# Nanobody mutations against a Phyllobacterium Rap1a domain protein

The target is the Rap1a immunity protein domain-containing protein from Phyllobacterium.

Target sequence: MLSWLLPLARIMVSKDISRGGMGNEACLLVAAMVAASVLPARADGFYDGNKLLKLCRSKDFDERGVCTGYVVAAADAWASYRIVNGKPTCLRPSVTVGQVQDVVVKFLEDNPGNRDINASTIAIRALYLAFCKQD

Starting nanobody, numbered sequentially along the chain: QVQLQESGGGLVQAGGSLRLSCAASGSGILINAMGWYRQAPGKEREFVAGINFAGITNYADSVKGRFTISRDNDTVYLQMNSLKPEDTAVYYCAAGRDLSLRRRSDVDYWGQGTQVTVSS

A model of the two together, with the target as the first chain:
């Protein structure tokens, strides 16, 4: 993922002269241990397109429920994102949850080479193309 | 796989304008964001402007109001107005599979860079 030895050196450089000194080796070791223990979550979010498509195709009712919930949340977040950017929300009142899910699933199926990116990015791209592109 | 070709750099007097272009080529990979970074001598490469597939833009504070980013399919343009000597840098086209290019870790593909020099 990342080399965390550099944050230790930066901590040493930013040390306040007025505070007096700790031993350089002790500061380096503490910063390195903290940096190693604070690894970020995946940069692409929690689900990629492969995971989402697996959930959407699952025979397990609970997993299909996760698919539906994810797609609805992505659509609602996308609508909010458009509003704060001065764009219309694009989804007509007659558009159903099932229709939104079908659009996202078909896009995942049609784009296998791109399933390894953040699932919310894929969903938003699919919804844009289906409901907003005509704008 | 994805190749980015920049054009439009050069020398211009302070207060002048330049327009940069970047064309992306390649197949099978969705490019969801395109934009520009710049690197002045002795400084780190910094974000300038980005635009995603939905036309939503983002700008560094230092260029807001002076620079305008736009996109036509897989080609991105940067209109740079009211140029200042501090805008002198190598400008790099950037592309990403995420919606934003704000962080350097968001950039999946880089161009070779084009020099912009603003003389006083």
């Amino acid at each position: 993922m990342l080399s965390w030895l550099l944050p230790l050196a930066r901590i040493m450089v930013s040390k306040d002269i007025s505070r007096g000194g700790m031993g350089n080796e002790a500061c380096l070791l503490v910063a390195a241990m903290v940096a190693a223990s604070v690894l970020p979550a995946r940069a692409d979010g929690f689900y990629d397109g492969n995971k989402l498509l697996k959930l959407c195709r699952s025979k397990d009712f609970d997993e299909r429920g996760v698919c539906t919930g994810y797609v609805v949340a992505a659509a609602d977040a996308w609508a909010s994102y458009r509003i704060v950017n001065g764009k219309p929300t694009c989804l007509r009142p007659s558009v159903t949850v099932g229709q939104v899910q079908d659009v996202v699933v078909k896009f995942l199926e049609d784009n296998p080479g791109n399933r390894d990116i953040n699932a919310s990015t894929i969903a938003i791209r699919a919804l844009y193309l289906a409901f907003c592109k005509q704008d | 796989q994805v190749q980015l070709q920049e054009s439009g750099g050069g020398l211009v007097q302070a207060g002048g304008s330049l327009r940069l272009s970047c064309a992306a080529s390649g197949s099978g990979i969705l490019i969801n964001a395109m934009g520009w970074y710049r690197q002045a001598p002795g400084k780190e490469r910094e974000f300038v402007a980005g635009i995603n597939f939905a036309g939503i833009t983002n700008y560094a504070d230092s260029v807001k109001g002076r620079f305008t980013i736009s996109r036509d399919n897989d080609t991105v343009y940067l209109q740079m107005n009211s140029l200042k000597p501090e805008d002198t840098a190598v400008y790099y086209c950037a592309a990403g599979r995420d919606l934003s290019l704000r962080r350097r870790s968001d950039v999946d593909y880089w161009g070779q860079g084009t020099q912009v020099t603003v003389s006083s």

All structures and binding effects described here are computed predictions, not measurements.

## Around target residues Asn114, Asp116 and Tyr128

Binder Gly28 in CDR1 grazes target Asn114, while Ala54 in CDR2 rests on target Trp78 and Tyr128. What does p.Gly28Arg/p.Ala54Val do to the starting design?

Result: The modelled interface deteriorates sharply, with no reliable pose from which to read new contacts. Valine may crowd the two aromatic rings, or arginine may restrict a flexible loop. The starting sequence remains the working design.

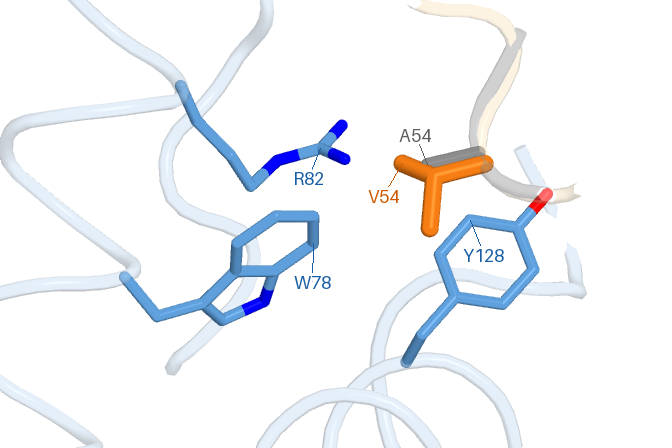
Mutation p.Ala54Val laid onto the earlier pose near target Trp78, Arg82 and Tyr128, with the old side chain gray, the new one orange and target residues blue. In every panel, a dashed line is a polar contact in that particular model; a bond that most other predictions lack is treated as absent in the text.

Binder Asn52 hydrogen-bonds to target Tyr81. In CDR3, Arg97 forms a salt bridge with target Asp116 and lies against Ile117. How does p.Asn52Met/p.Arg97Val fare?

Result: There is a large deterioration in the modelled interface, and the mutant's placement is uncertain. Two hydrophobic side chains are poorly suited to replace a hydrogen bond and a charge pair, though either loss could be responsible.

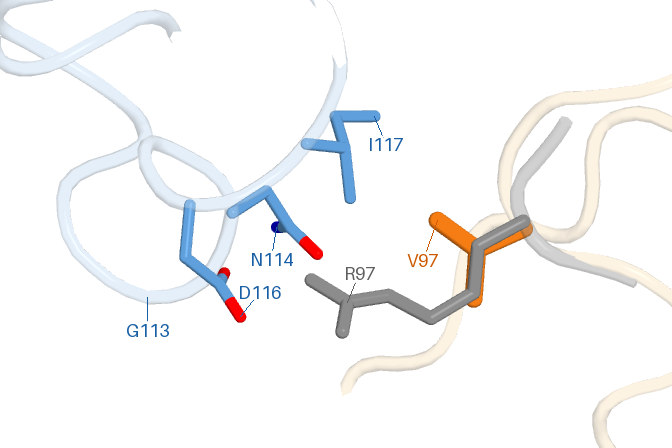
Mutation p.Arg97Val laid onto the earlier pose beside target Asp116 and Ile117.

What follows from p.Gly28Leu/p.Arg97Lys, which changes the glycine near target Asn114 and the arginine paired with target Asp116?

Result: The modelled interface deteriorates greatly, leaving no dependable pose. Lysine keeps the positive charge but lacks arginine's broad hydrogen-bonding head. That may matter, but so may the loss of glycine.

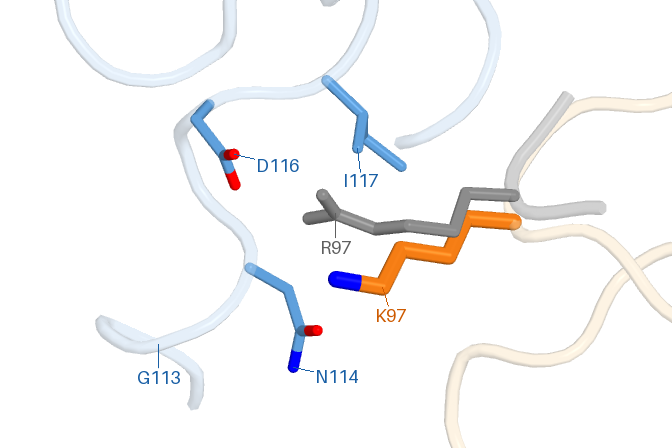
Mutation p.Arg97Lys near target Asp116 and Ile117.

## The target helices and the edge of CDR1

Binder Ile56 in CDR2 sits against target Tyr81 and Asn85, and Leu99 in CDR3 against target Thr121. What is the effect of p.Ile56Trp/p.Leu99Gly?

Result: This mutant's modelled interface deteriorates, and its contacts cannot be assigned with confidence. Tryptophan may fit the helix surface poorly, while glycine removes the side chain that covered the threonine.

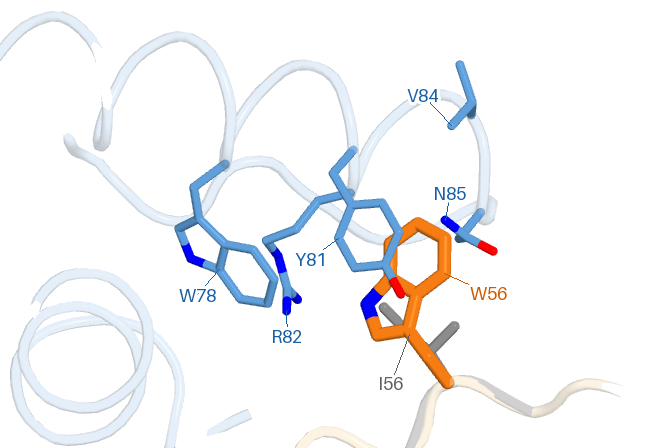
Mutation p.Ile56Trp laid onto the earlier pose near target Trp78, Tyr81 and Asn85.

Binder Ile29 in CDR1 makes only glancing contact with target Asn114. How does the model respond to p.Ile29Leu?

Result: The modelled interface deteriorates severely, with no trustworthy pose. So light a contact does not explain this. Leucine is the same size but branches farther from the backbone, so the shape of the loop may be involved.

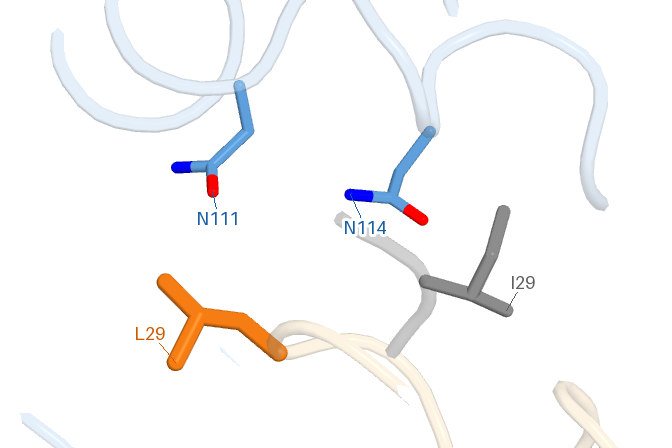
Mutation p.Ile29Leu laid onto the earlier pose near target Asn111 and Asn114.

In CDR2, binder Gly55 brushes target Lys87, and Ile56 meets target Tyr81 and Asn85. What happens with p.Gly55Ala/p.Ile56His?

Result: A steep deterioration of the modelled interface follows, and the pose is unresolved. Alanine could strain a turn that needs glycine, or the more polar histidine could pack less well than isoleucine.

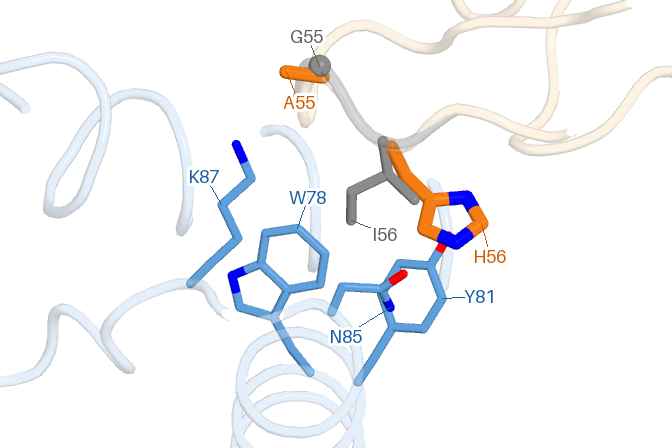
Mutations p.Gly55Ala/p.Ile56His laid onto the earlier pose near target Tyr81, Asn85 and Lys87.

What does p.Ile56Met do alone, at the binder position facing target Tyr81 and Asn85?

Result: The modelled interface deteriorates, and no convincing pose emerges. Methionine is also hydrophobic, which suggests that isoleucine's compact, branched shape matters here. The tryptophan and histidine mutants fit that reading, although each carries a second mutation.

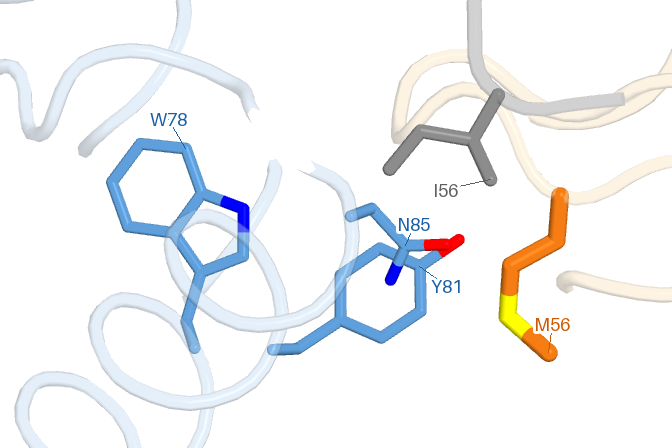
Mutation p.Ile56Met beside target Trp78, Tyr81 and Asn85.

Binder Phe53 in CDR2 lies on a helical patch formed by target Ile124, Arg125 and Tyr128. How does p.Phe53Trp compare with the working design?

Result: With tryptophan, the modelled interface deteriorates and the binder's position becomes uncertain. The larger double ring may be too bulky for this patch.

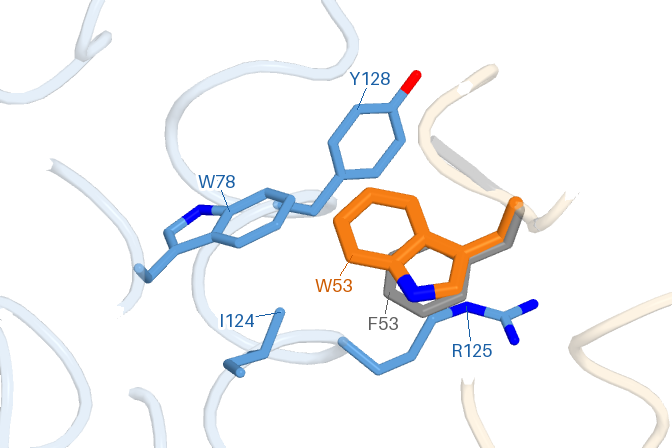
Mutation p.Phe53Trp laid onto the earlier pose near target Ile124, Arg125 and Tyr128.

Binder Gly28 scarcely reaches target Asn114. What comes of p.Gly28Thr by itself?

Result: The modelled interface deteriorates, without a reliable pose. All three replacements of this glycine appear in poorer mutants, and this one isolates the position. CDR1 may need the backbone freedom that glycine allows.

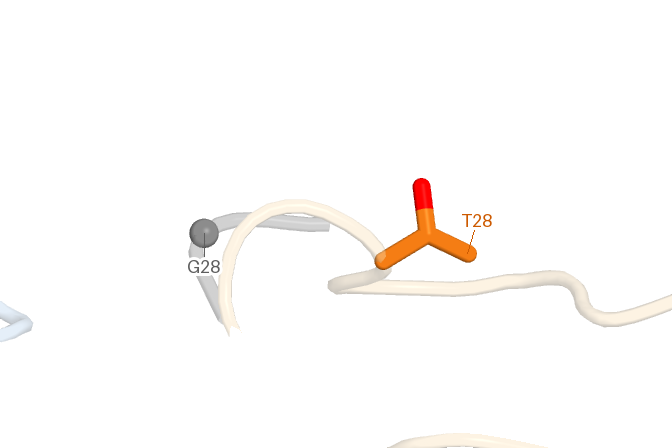
Mutation p.Gly28Thr laid onto the earlier pose, with no target residue close enough to draw.

What about p.Phe53Ile, at the binder ring that covers target Ile124, Arg125 and Tyr128?

Result: Here the modelled interface deteriorates heavily, and new contacts cannot be read. Isoleucine offers no flat face to the tyrosine or arginine. Together with the tryptophan mutant, this suggests a preference for an aromatic ring of phenylalanine's size.

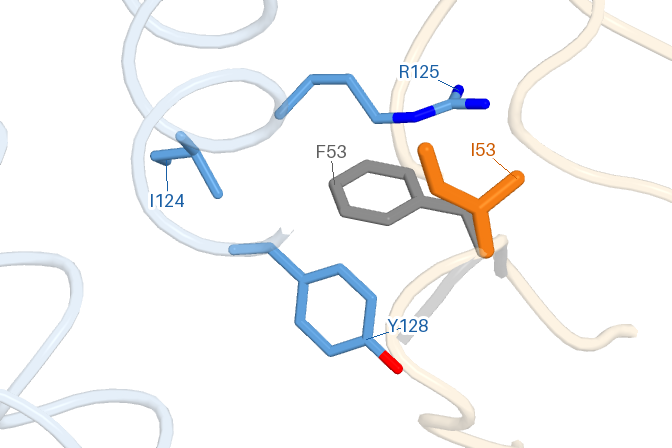
Mutation p.Phe53Ile laid onto the earlier pose near target Ile124, Arg125 and Tyr128.

## CDR1 and CDR3 near target residues 107 to 125

Binder Asn32 in CDR1 hydrogen-bonds to target Arg125, and Asp98 in CDR3 just reaches target Thr121. What does p.Asn32Asp/p.Asp98Tyr bring?

Result: The modelled interface deteriorates drastically, and the pose is in doubt. Aspartate could in principle pair with the arginine, but no benefit shows. The new charge may be badly placed, or tyrosine may be too large.

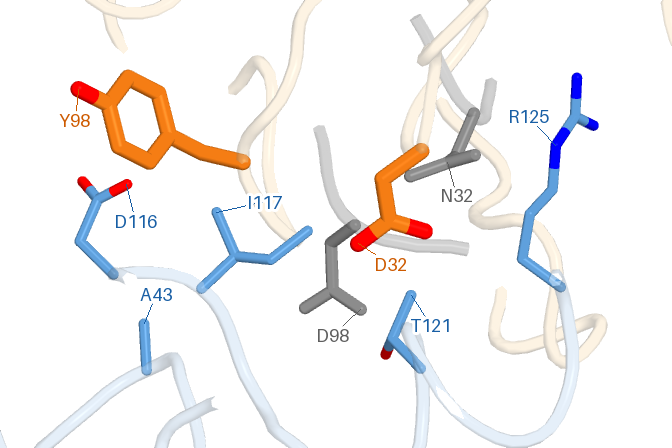
Mutations p.Asn32Asp/p.Asp98Tyr near target Asp116, Thr121 and Arg125.

Binder Ile29 skims target Asn114. Its neighbor Leu30 contacts target Phe107 and Asn114, and hydrogen-bonds to the latter through the backbone. How does p.Ile29Val/p.Leu30Trp fare?

Result: The modelled interface improves greatly, and this mutant becomes the working design. Trp30 keeps the earlier contacts and the hydrogen bond while adding target Asn111, Ile117, Ile122 and Arg125. Val29 still only skims target Asn114. The broad ring plausibly fills space that leucine left open, but neither mutation is tested alone.

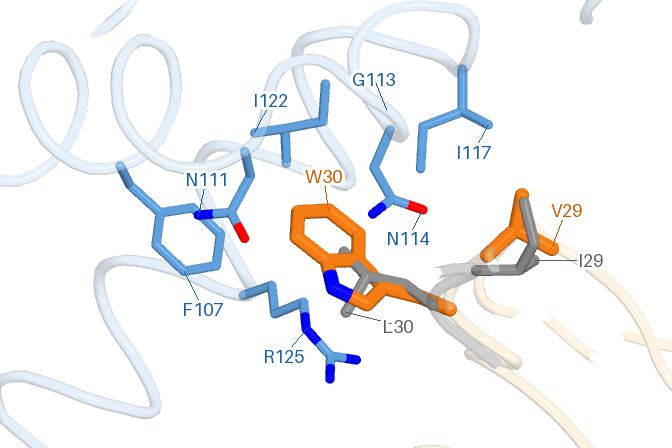
Mutations p.Ile29Val/p.Leu30Trp among target Phe107, Asn111, Asn114, Ile117, Ile122 and Arg125.

Binder Val29 has only that light contact with target Asn114. What is the effect of p.Val29Ser?

Result: The modelled interface deteriorates sharply, so valine stays. Ser29 has no consistent target contact, and two hydrogen bonds disappear elsewhere: the backbone bond from binder Trp30 to target Asn114, and one from binder Asp98 to target Asn118. Given the leucine mutant too, position 29 may need a hydrophobic side chain branched next to the backbone to hold CDR1 in shape.

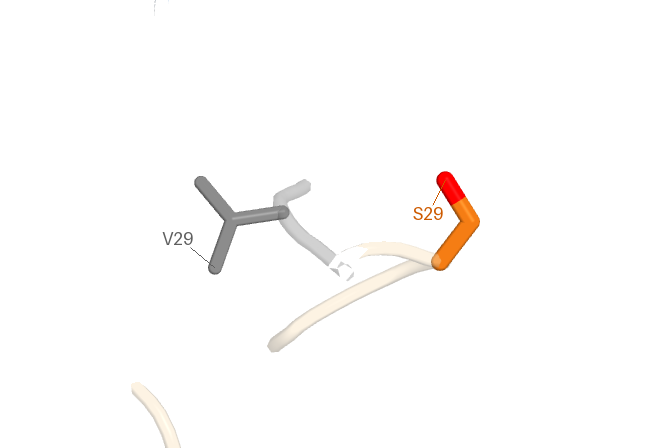
Mutation p.Val29Ser, with the old binder laid onto the new pose and no target residue close enough to draw.

Binder Ala33 in CDR1 makes no lasting contact with the target. What does p.Ala33Ser do?

Result: The modelled interface improves, and serine joins the working design. Ser33 has no lasting target contact either, so the contacts leave this gain unexplained.

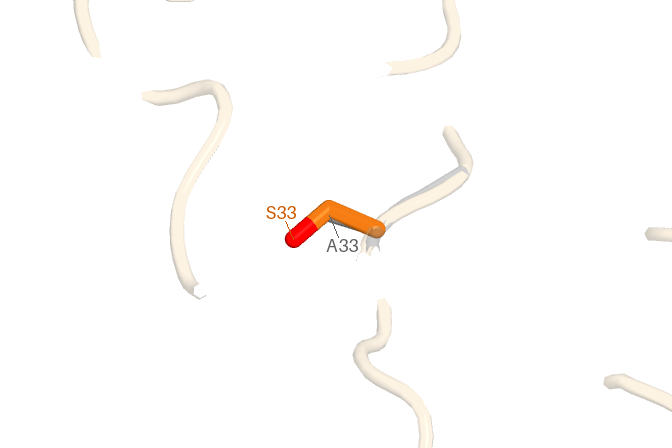
Mutation p.Ala33Ser, with no target residue close enough to draw.

In the working design, binder Asp98 hydrogen-bonds to target Asn118 and Thr121. What follows from p.Asp98Glu?

Result: An improvement in the modelled interface carries this mutation forward. Glu98 keeps the hydrogen bond to target Thr121, bonds to the backbone of target Asn118 and also packs against that residue. Its extra carbon probably lets the same acidic group reach a better position.

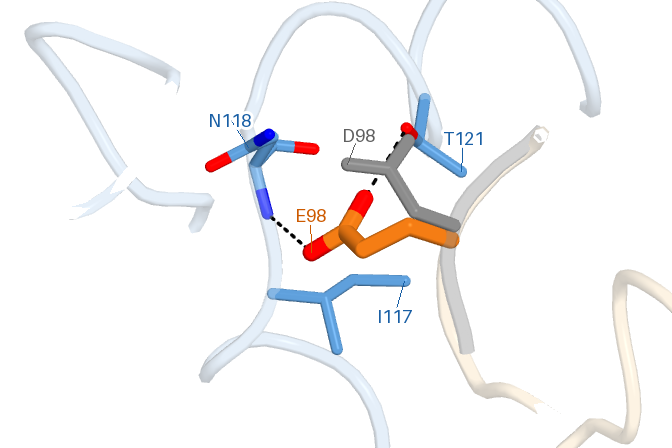
Mutation p.Asp98Glu beside target Ile117, Asn118 and Thr121.

## What this target wants from a binder

The best design overall carries p.Ile29Val/p.Leu30Trp/p.Ala33Ser/p.Asp98Glu. Its modelled interface is greatly improved over the start and is predicted with confidence.

Final sequence: QVQLQESGGGLVQAGGSLRLSCAASGSGVWINSMGWYRQAPGKEREFVAGINFAGITNYADSVKGRFTISRDNDTVYLQMNSLKPEDTAVYYCAAGRELSLRRRSDVDYWGQGTQVTVSS

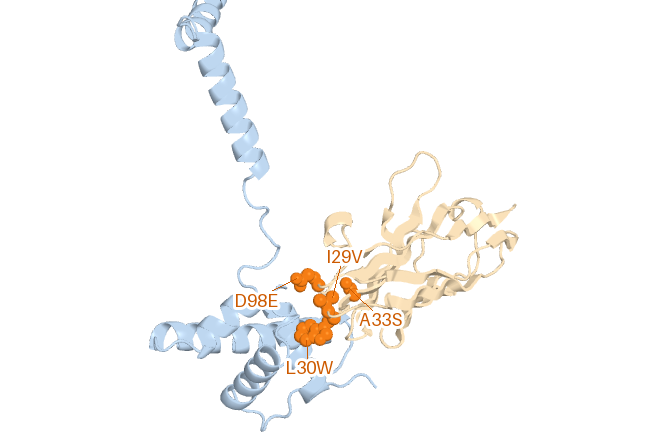
The whole final complex, with the target pale blue, the binder pale orange and the side chains that differ from the start as orange spheres.

In CDR1, the predictions favor a large aromatic at position 30, spanning target Phe107, Ile117 and Ile122, with valine at 29 beside it. They also favor glycine at 28 and serine at 33, while Asn32 supplies a hydrogen bond to target Arg125.

In CDR2, they favor closely fitted hydrophobic side chains against the target helices. Phe53 covers target Ile124, Arg125 and Tyr128, the small Ala54 meets target Trp78 and Tyr128, and Ile56 lies along target Trp78, Tyr81, Asn85 and Lys87.

In CDR3, the favored design pairs Arg97 with target Asp116, places Glu98 at target Asn118 and Thr121, and rests Leu99 on that threonine. Binder Arg103 also forms a salt bridge with target Asp44, though binder Asp106 brings a like charge close to it. No mutant tests either position.

The predictions argue against threonine at 28, leucine or serine at 29, tryptophan or isoleucine at 53, and methionine at 56. Replacing Asn32, Asn52, Ala54, Gly55, Arg97 or Leu99 also looks risky, although that evidence comes only from double mutants.